The target is the pyrroloquinoline quinone biosynthesis protein PqqD from Micrococcales.

Target sequence: MNAAYRPGPDTGVTVSDDGLSVYVARLPGGPLVVLDGAAALIWVEATTGPATGWVSRVADAVGQAEDAIAADVTAFVADLRARELLQPLAQDESARGTEPA

Starting antibody Fv, with heavy and light chains each numbered sequentially: VH: QVQLQESGPGLVKPSQTLSLTCSFSGFSINYLFFVAGWIRQPSGKGLEWLAHISWNDNKKYNPSLKSRLTISKDTSKNQVSLKITSVTAADTAVYFCARSTTGFPEFDSWGQGTLVTVSS VL: DIQMTQSTSSLSASVGDRVTITCRASQSVIGNLNWYQQKPGKAVKLLIYWASSLESGVPSRFSGSGSGTDYTLTISSLQQEDFATYFCQQDAGLPYTFGQGTKLEIK

A model of the two together, with the target as the first chain:
Amino acid sequence: MNAAYRPGPDTGVTVSDDGLSVYVARLPGGPLVVLDGAAALIWVEATTGPATGWVSRVADAVGQAEDAIAADVTAFVADLRARELLQPLAQDESARGTEPA
Amino acid sequence: QVQLQESGPGLVKPSQTLSLTCSFSGFSINYLFFVAGWIRQPSGKGLEWLAHISWNDNKKYNPSLKSRLTISKDTSKNQVSLKITSVTAADTAVYFCARSTTGFPEFDSWGQGTLVTVSS
Amino acid sequence: DIQMTQSTSSLSASVGDRVTITCRASQSVIGNLNWYQQKPGKAVKLLIYWASSLESGVPSRFSGSGSGTDYTLTISSLQQEDFATYFCQQDAGLPYTFGQGTKLEIK
């Protein structure tokens, strides 16, 4: 199953030994961004878990209903995209007769 | 409107433990992207980041001070606390708490600071 | 640790002047650079985050620029209330570090 997102172009990712932090940097020479707490959970589910239900898995991990966190998760992902640390992964199960470039 | 207020002892003797509390009003610290930090400033000197804590109790400490620092939060009291053990005159400073709501250490609200003097 | 250097500790200018305050990092912090204003008796105020984004409620005469290791804060037309000390801060890597500050004195 494909994830909903992948790291941005030329982006390095390291997860801490305890799994509670994610370190992300644009390469070469980009800043090392530290993601803690819910930000780390969102990164992992958005980039490595299946796209289907990924926000629900974050909600379960933080012990809240999906609709209680959805706006905040959307805003956080938009911020990571604006920083070019994330990009969406194309999911095209319905693209009949069209070839991706 | 968020307000942060530091509370501390004012005067602490060398070798004792310094305890600081930051009280939040107008904002609940039970927020997924909450980060609270402690920063200090000795008289006439620059700012030094000490520690931060996130919503899920993930904690980061300045490595040069890590063995002496403990950060914690109490969600029911809407407070964040810092302890510094074995204080010396070098720990004399104004202590600030600050917060971020983006999950990044972009501290958009700060307390006024509380002076702590370490003296015999 | 990433060292942040503000080579000018004190700067004098007149109301209406354009003022530039500089900050240099010991290694690249591209994008992870914040600017703060500190006035006596007042809470520290975030001005600029992410090198160039203006914090809500901050006057538009403030702007930030730079990349890599070199960053600037600019005040396009200095006002009386801008007398303060200005700090840069990197949030690229732990420990998060601040410049030593630049005190802006208005004549």
């Amino acid at each position: 199953m494909n994830a909903a997102y992948r790291p941005g172009p030329d982006t390095g990712v390291t997860v801490s030994d305890d799994g509670l932090s994610v370190y992300v940097a644009r390469l070469p020479g980009g800043p090392l961004v530290v993601l803690d707490g819910a930000a780390a959970l969102i990164w992992v589910e958005a980039t490595t878990g299946p796209a289907t239900g990924w926000v629900s898995r974050v909600a379960d991990a933080v012990g809240q209903a999906e609709d209680a966190i959805a706006a905040d998760v959307t805003a956080f992902v938009a911020d990571l995209r604006a920083r070019e640390l994330l990009q969406p992964l194309a999911q095209d199960e319905s693209a009949r007769g069209t070839e991706p470039a | 409107q968020v307000q942060l207020q530091e509370s501390g002892p004012g005067l602490v003797k060398p070798s004792q433990t310094l305890s600081l509390t930051c009280s939040f009003s107008g904002f609940s610290i039970n927020y997924l992207f909450f980060v609270a930090g402690w920063i200090r400033q000795p008289s006439g000197k620059g700012l030094e980041w000490l520690a931060h804590i996130s919503w899920n109790d993930n904690k980061k400490y300045n490595p040069s001070l890590k063995s002496r620092l403990t950060i914690s939060k109490d969600t029911s009291k809407n407070q964040v606390s810092l302890k510094i053990t074995s204080v010396t005159a070098a720990d004399t400073a104004v202590y600030f708490c600050a917060r971020s709501t983006t999950g990044f250490p972009e501290f958009d609200s700060w307390g006024q600071g509380t002076l702590v003097t370490v003296s015999s | 640790d990433i060292q942040m250097t503000q080579s000018t500790s004190s700067l004098s200018a007149s109301v209406g002047d354009r003022v530039t305050i500089t900050c240099r990092a010991s290694q690249s912090v591209i994008g992870n650079l914040n600017w703060y204003q500190q006035k006596p008796g007042k809470a520290v105020k975030l001005l600029i985050y992410w090198a160039s984004s203006l914090e809500s409620g901050v006057p538009s005469r403030f702007s930030g620029s730079g990349s890599g290791t070199d960053y600037t804060l600019t005040i396009s037309s200095l006002q009386q209330e801008d007398f303060a000390t200005y700090f840069c801060q990197q949030d690229a890597g732990l420990p998060y570090t601040f410049g030593q500050g630049t005190k802006l004195e208005i004549k």

Every structure and effect on binding described here comes from computation, not experiment.

The first candidate, heavy E106D, shortens a CDR-H3 glutamate that forms a salt bridge with target Arg83. The substitution leaves the predicted hold on the target looser than that of the template, the best design so far and at present the starting one. The aspartate cannot be placed reliably, so a failure to reach the arginine is only a possible cause.

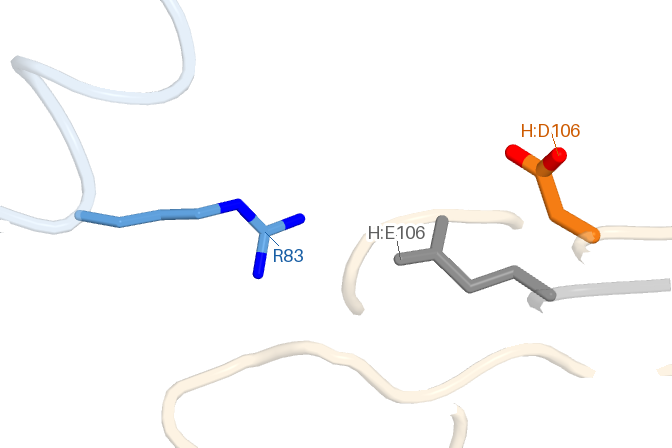
Heavy E106D is shown near target Arg83, with the old side chain gray, the new one orange and the target blue. Each close-up shows one of several predicted models, with close polar atoms joined by dashes; some don't hold up in repeat predictions, and the text doesn't count them.

Heavy F33Y + light W50L alters two aromatic residues: the phenylalanine lies against target Ile42, Asp72 and Phe76, and the tryptophan against target Arg83. The pair is expected to render the binder far less potent at binding than the template. Neither new residue has a dependable position. Burying a hydroxyl and removing a broad ring could each be costly, but their effects cannot be separated.

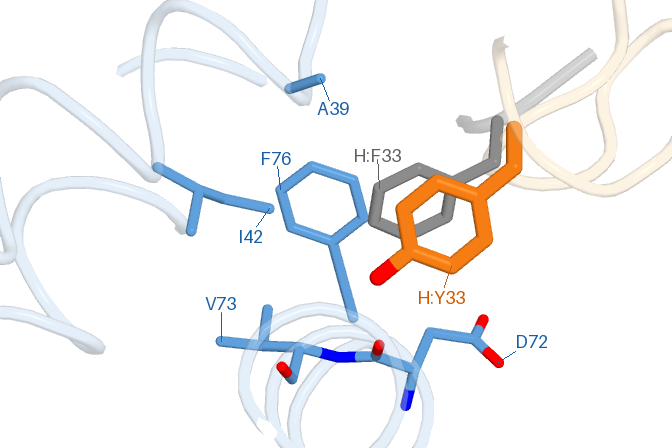
Heavy F33Y is laid onto the template's pose among target Ile42, Asp72 and Phe76.

Light N32V + light A92Y replaces two residues that both rest on target Pro31. Relative to the template, it makes a much poorer predicted binder. The new geometry is uncertain, and the cause could be the lost amide, crowding by the tyrosine, or both.

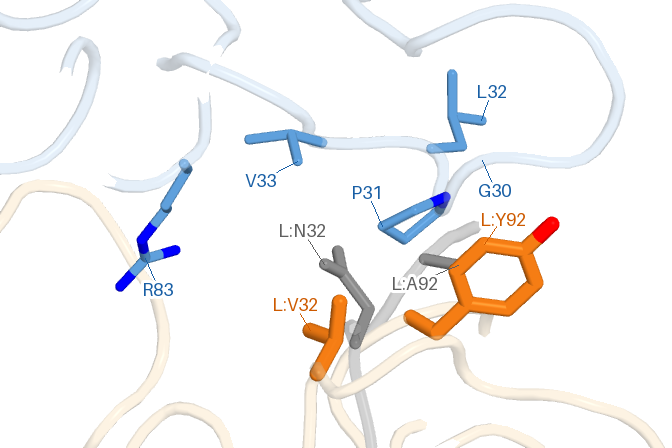
Light N32V + light A92Y appears beside target Pro31, Leu32 and Val33.

Heavy E106Q + light I30L neutralizes the partner of target Arg83 and reshapes a CDR-L1 side chain touching target Gly30 and Pro31. The modelled hold stays about as it was, and the template is retained. The glutamine makes no lasting contact, while the leucine meets target Gly29 and light Asn32 gains contact with target Leu32. Either the salt bridge is dispensable or the new packing offsets its loss.

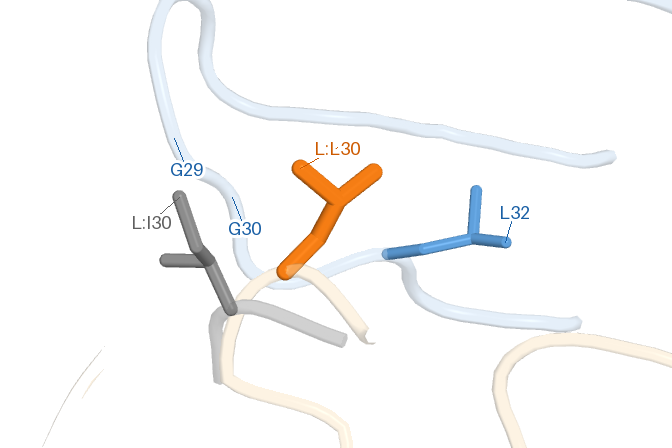
Light I30L is shown with target Gly29, Gly30 and Leu32, the template laid onto the new pose.

Light W50E puts a carboxylate in place of the CDR-L2 indole lying against target Arg83. By prediction, it renders the binder less potent at binding than the template. The glutamate finds no well-defined placement. A flat ring can shelter an arginine and attract its charge, which may be worth more here than an exposed ion pair.

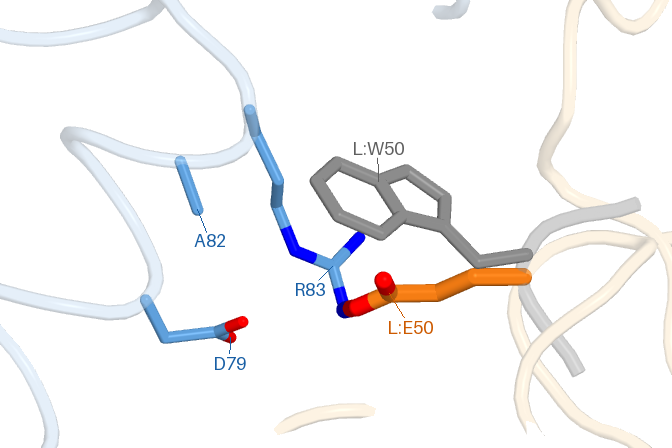
Light W50E is drawn with target Asp79, Ala82 and Arg83.

Light I30S exchanges the isoleucine on target Gly30 and Pro31 for a small polar residue. Compared with the template, the computed result is a far poorer binder. The serine's contacts are unresolved, but since leucine is tolerated in an earlier pair, this stretch of the target probably prefers nonpolar bulk.

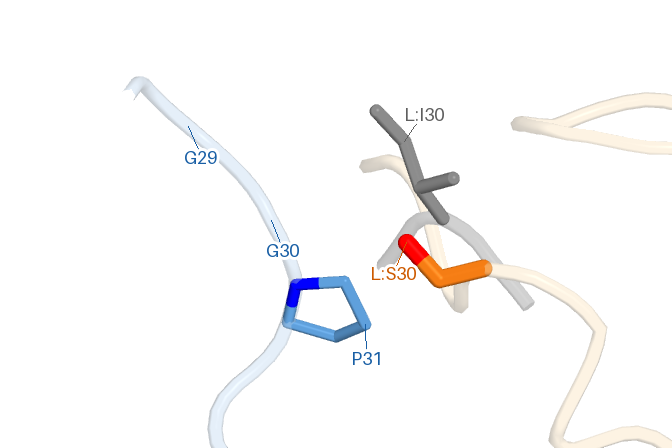
Light I30S is seen alongside target Gly29, Gly30 and Pro31.

Heavy N30R + heavy N56D introduces two charges. Heavy Asn30 has no stable partner on the target, whereas heavy Asn56 touches target Gly37. The pair leaves the predicted hold much tighter and becomes the template. The arginine only grazes target Asp72, and the aspartate brushes target Gly37 and Ala38. Elsewhere, heavy Leu32 gains a backbone hydrogen bond to target Asp72, and light Trp50 reaches target Arg26. The benefit may come from better seating of the whole interface, and neither substitution can claim it alone.

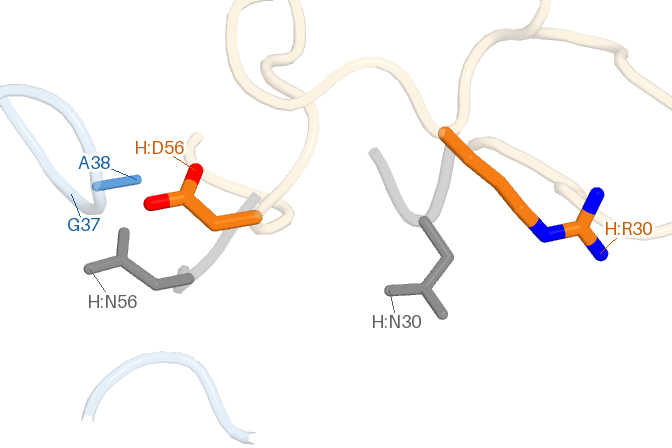
Heavy N30R + heavy N56D is shown with target Gly37 and Ala38.

Heavy W55Y changes the CDR-H2 ring that rests on target Val62. It is expected to render the binder more potent at binding than the template, and is carried forward. The tyrosine forms a hydrogen bond with target Gln64, heavy Asp56 settles against target Gly37 and bonds to the backbone of target Ala38, and light Asn32 meets target Pro31. A smaller ring with a polar tip plausibly suits the glutamine and lets its own loop sit closer.

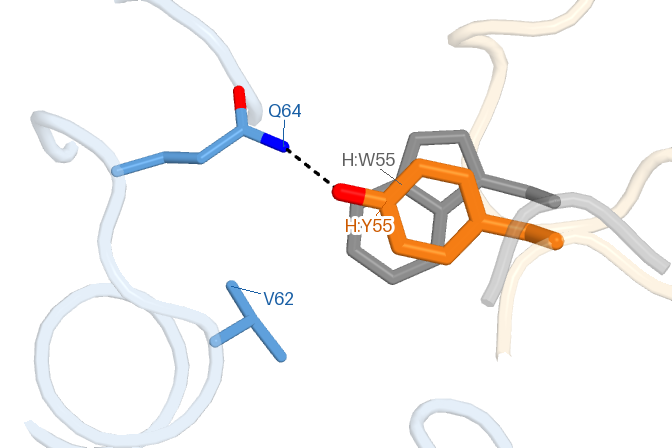
Heavy W55Y appears with target Val62 and Gln64.

Light A92L enlarges a CDR-L3 alanine that has no persistent target contact in the current template. It makes a roughly equivalent predicted binder and is not kept. The leucine reaches target Leu32 and light Ile30 gains target Gly30, but light Asn32 leaves target Pro31, which suggests an even trade.

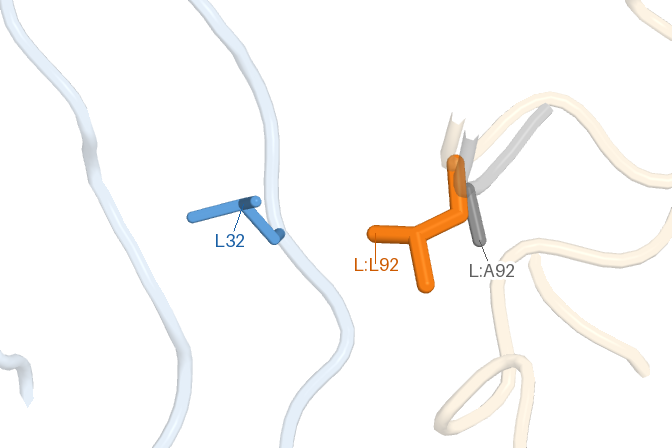
Light A92L is drawn beside target Leu32.

Heavy K60R replaces a CDR-H2 lysine that now forms a salt bridge with target Asp36. The substitution leaves the computed hold far looser than the template's. Arginine makes the same bridge, so the contacts do not explain the loss.

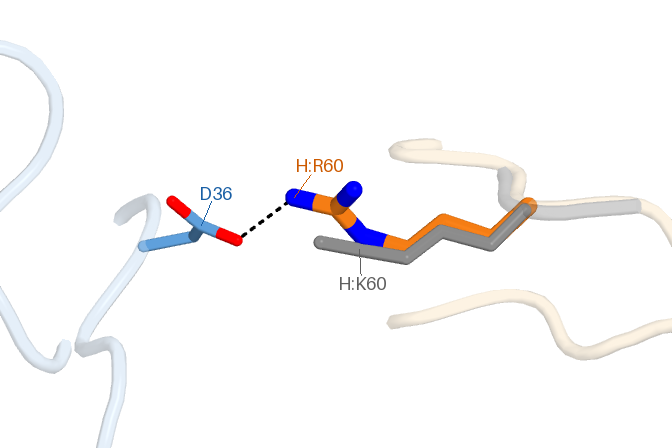
Heavy K60R is shown with target Asp36.

Heavy K60R + light A92L combines the two preceding substitutions, at the lysine paired with target Asp36 and the unengaged alanine. The binder is predicted to be about as potent at binding as the template, which stays in place. The bridge persists, the leucine skims target Leu32, and light Ile30 again gains target Gly30. The leucine appears to cancel the arginine's penalty, perhaps by shifting the pose, so the two effects do not simply add.

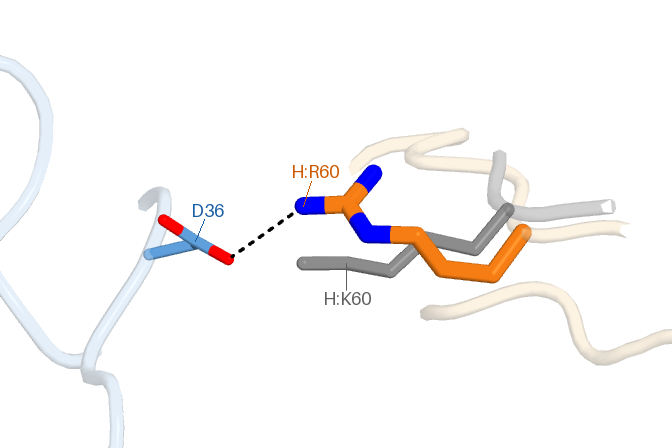
Heavy K60R, within the paired candidate, is shown with target Asp36.

Heavy F104M substitutes a flexible chain for the CDR-H3 ring lying on target Val33, Leu35 and Arg83. Relative to the template, it makes an approximately equivalent modelled binder and is not adopted. Methionine contacts target Val33 and Val34. Light Ile30 moves from target Gly29 to Leu32, where light Trp50 also packs and bonds to the backbone. This rearrangement along the target strand may compensate for the missing ring.

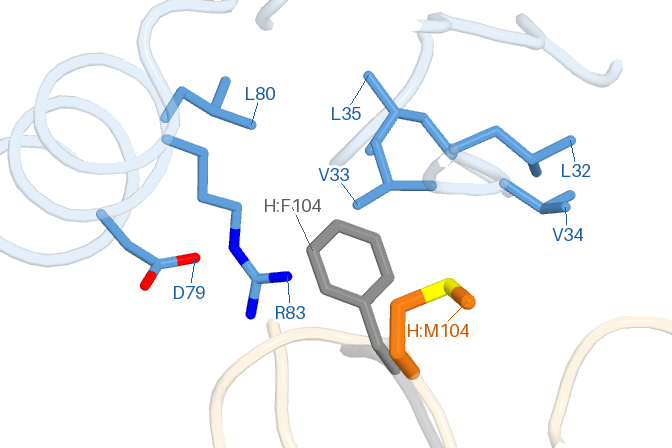
Heavy F104M appears among target residues including Val33, Val34, Leu35 and Arg83.

Heavy Y31G + heavy F33Y removes a ring from target Asp72 and adds a hydroxyl to one nestled among target Ala38, Ala39, Ile42, Asp72 and Phe76. The pair leaves the predicted hold looser than the template's. Glycine scarcely reaches target Asp72, the new tyrosine retains only target Asp72 and Phe76, and light Ile30 loses target Gly29. The largely nonpolar site between the helices may disfavor a hydroxyl, although heavy F33Y is never tested alone.

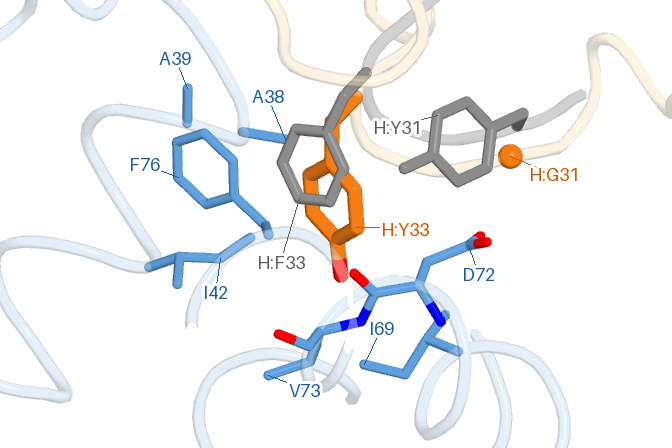
Heavy Y31G + heavy F33Y is drawn with target Ala38, Ala39, Ile42, Asp72 and Phe76.

Light I30N places an amide where isoleucine now touches target Gly29. It is expected to render the binder less potent at binding than the template. Asparagine keeps that contact, but heavy Asp56 loses its bond to the backbone of target Ala38. As with serine, a polar side chain seems a poor substitute here.

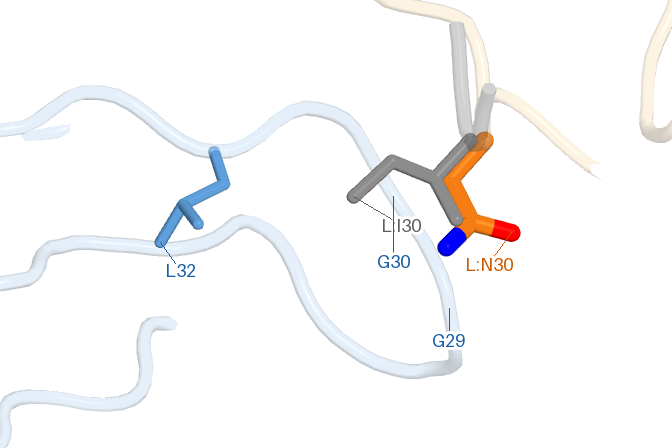
Light I30N is seen near target Gly29, Gly30 and Leu32.

Heavy Y31N trades the CDR-H1 ring on target Asp72 for a small amide. Against the template, it makes a poorer predicted binder. The asparagine forms a hydrogen bond with that aspartate, yet heavy Asp56 loses target Gly37 and Ala38, and light Asn32 loses target Pro31. The ring may steady the wider interface in a way that one new bond cannot.

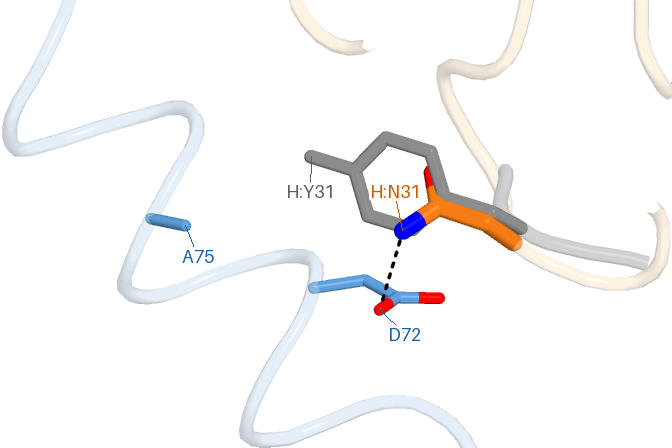
Heavy Y31N is shown with target Asp72 and Ala75.

Heavy V35R + heavy A36S changes two CDR-H1 residues with no sustained contact to the target. The pair leaves the modelled hold tighter and becomes the template. The arginine lightly touches target Asp36, while the serine remains unengaged. Heavy Phe104 gains target Asp79 and Leu85 and gives up target Leu35, and heavy Asp56 releases target Gly37 and Ala38. Charge attraction or repacking of CDR-H3 may be responsible, but the share of each substitution is unknown.

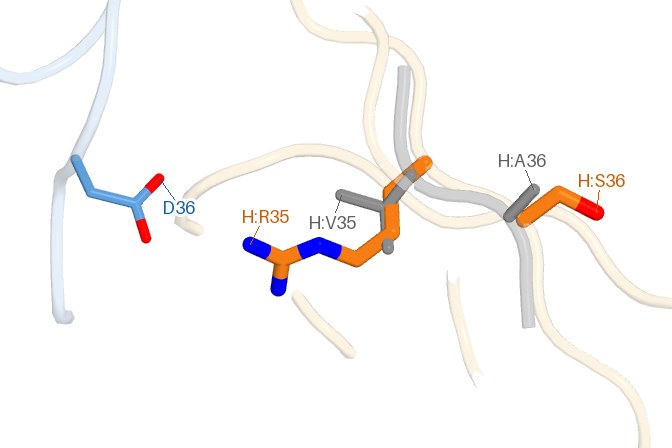
Heavy V35R + heavy A36S appears with target Asp36.

The best design overall carries heavy N30R + V35R + A36S + W55Y + N56D with an unchanged light chain. Its interface is confidently modelled, and its predicted binding is far better than that of the starting design.

Its sequence is: VH: QVQLQESGPGLVKPSQTLSLTCSFSGFSIRYLFFRSGWIRQPSGKGLEWLAHISYDDNKKYNPSLKSRLTISKDTSKNQVSLKITSVTAADTAVYFCARSTTGFPEFDSWGQGTLVTVSS VL: DIQMTQSTSSLSASVGDRVTITCRASQSVIGNLNWYQQKPGKAVKLLIYWASSLESGVPSRFSGSGSGTDYTLTISSLQQEDFATYFCQQDAGLPYTFGQGTKLEIK

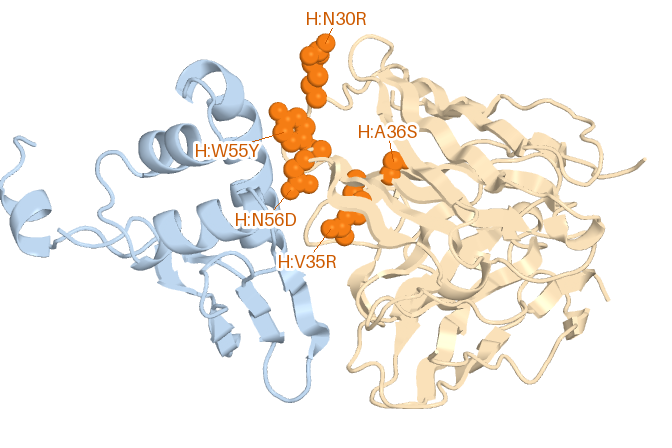
The whole final complex shows the target in pale blue, the binder in pale orange and the substituted side chains as orange spheres.

The predictions favor a binder that covers the target's helices with nonpolar and aromatic side chains: tyrosine at heavy 31 on target Asp72, leucine at heavy 32 on target Ala38 and Ile69, and phenylalanine at heavy 33 against target Ile42 and Phe76. Heavy Phe104 and light Trp50 both span target Val33 and Arg83, with methionine an acceptable alternative at heavy 104. Light Asn32 meets the target strand at Pro31 and Leu32, and light 30 does best with a branched hydrocarbon.

Among polar contacts, the predictions favor tyrosine at heavy 55 for target Gln64, and lysine over arginine at heavy 60, although that lysine has no steady contact in the final model. Heavy Glu106 pairs with target Arg83, with glutamine tolerated alongside light I30L. Heavy Arg30 with Asp56, and heavy Arg35 with Ser36, are supported only as pairs. The substitutions to avoid are small polar residues at light 30, asparagine at heavy 31, glutamate at light 50 and aspartate at heavy 106. Heavy Y31G and F33Y and light N32V, W50L and A92Y are suspect, but only on the evidence of combinations.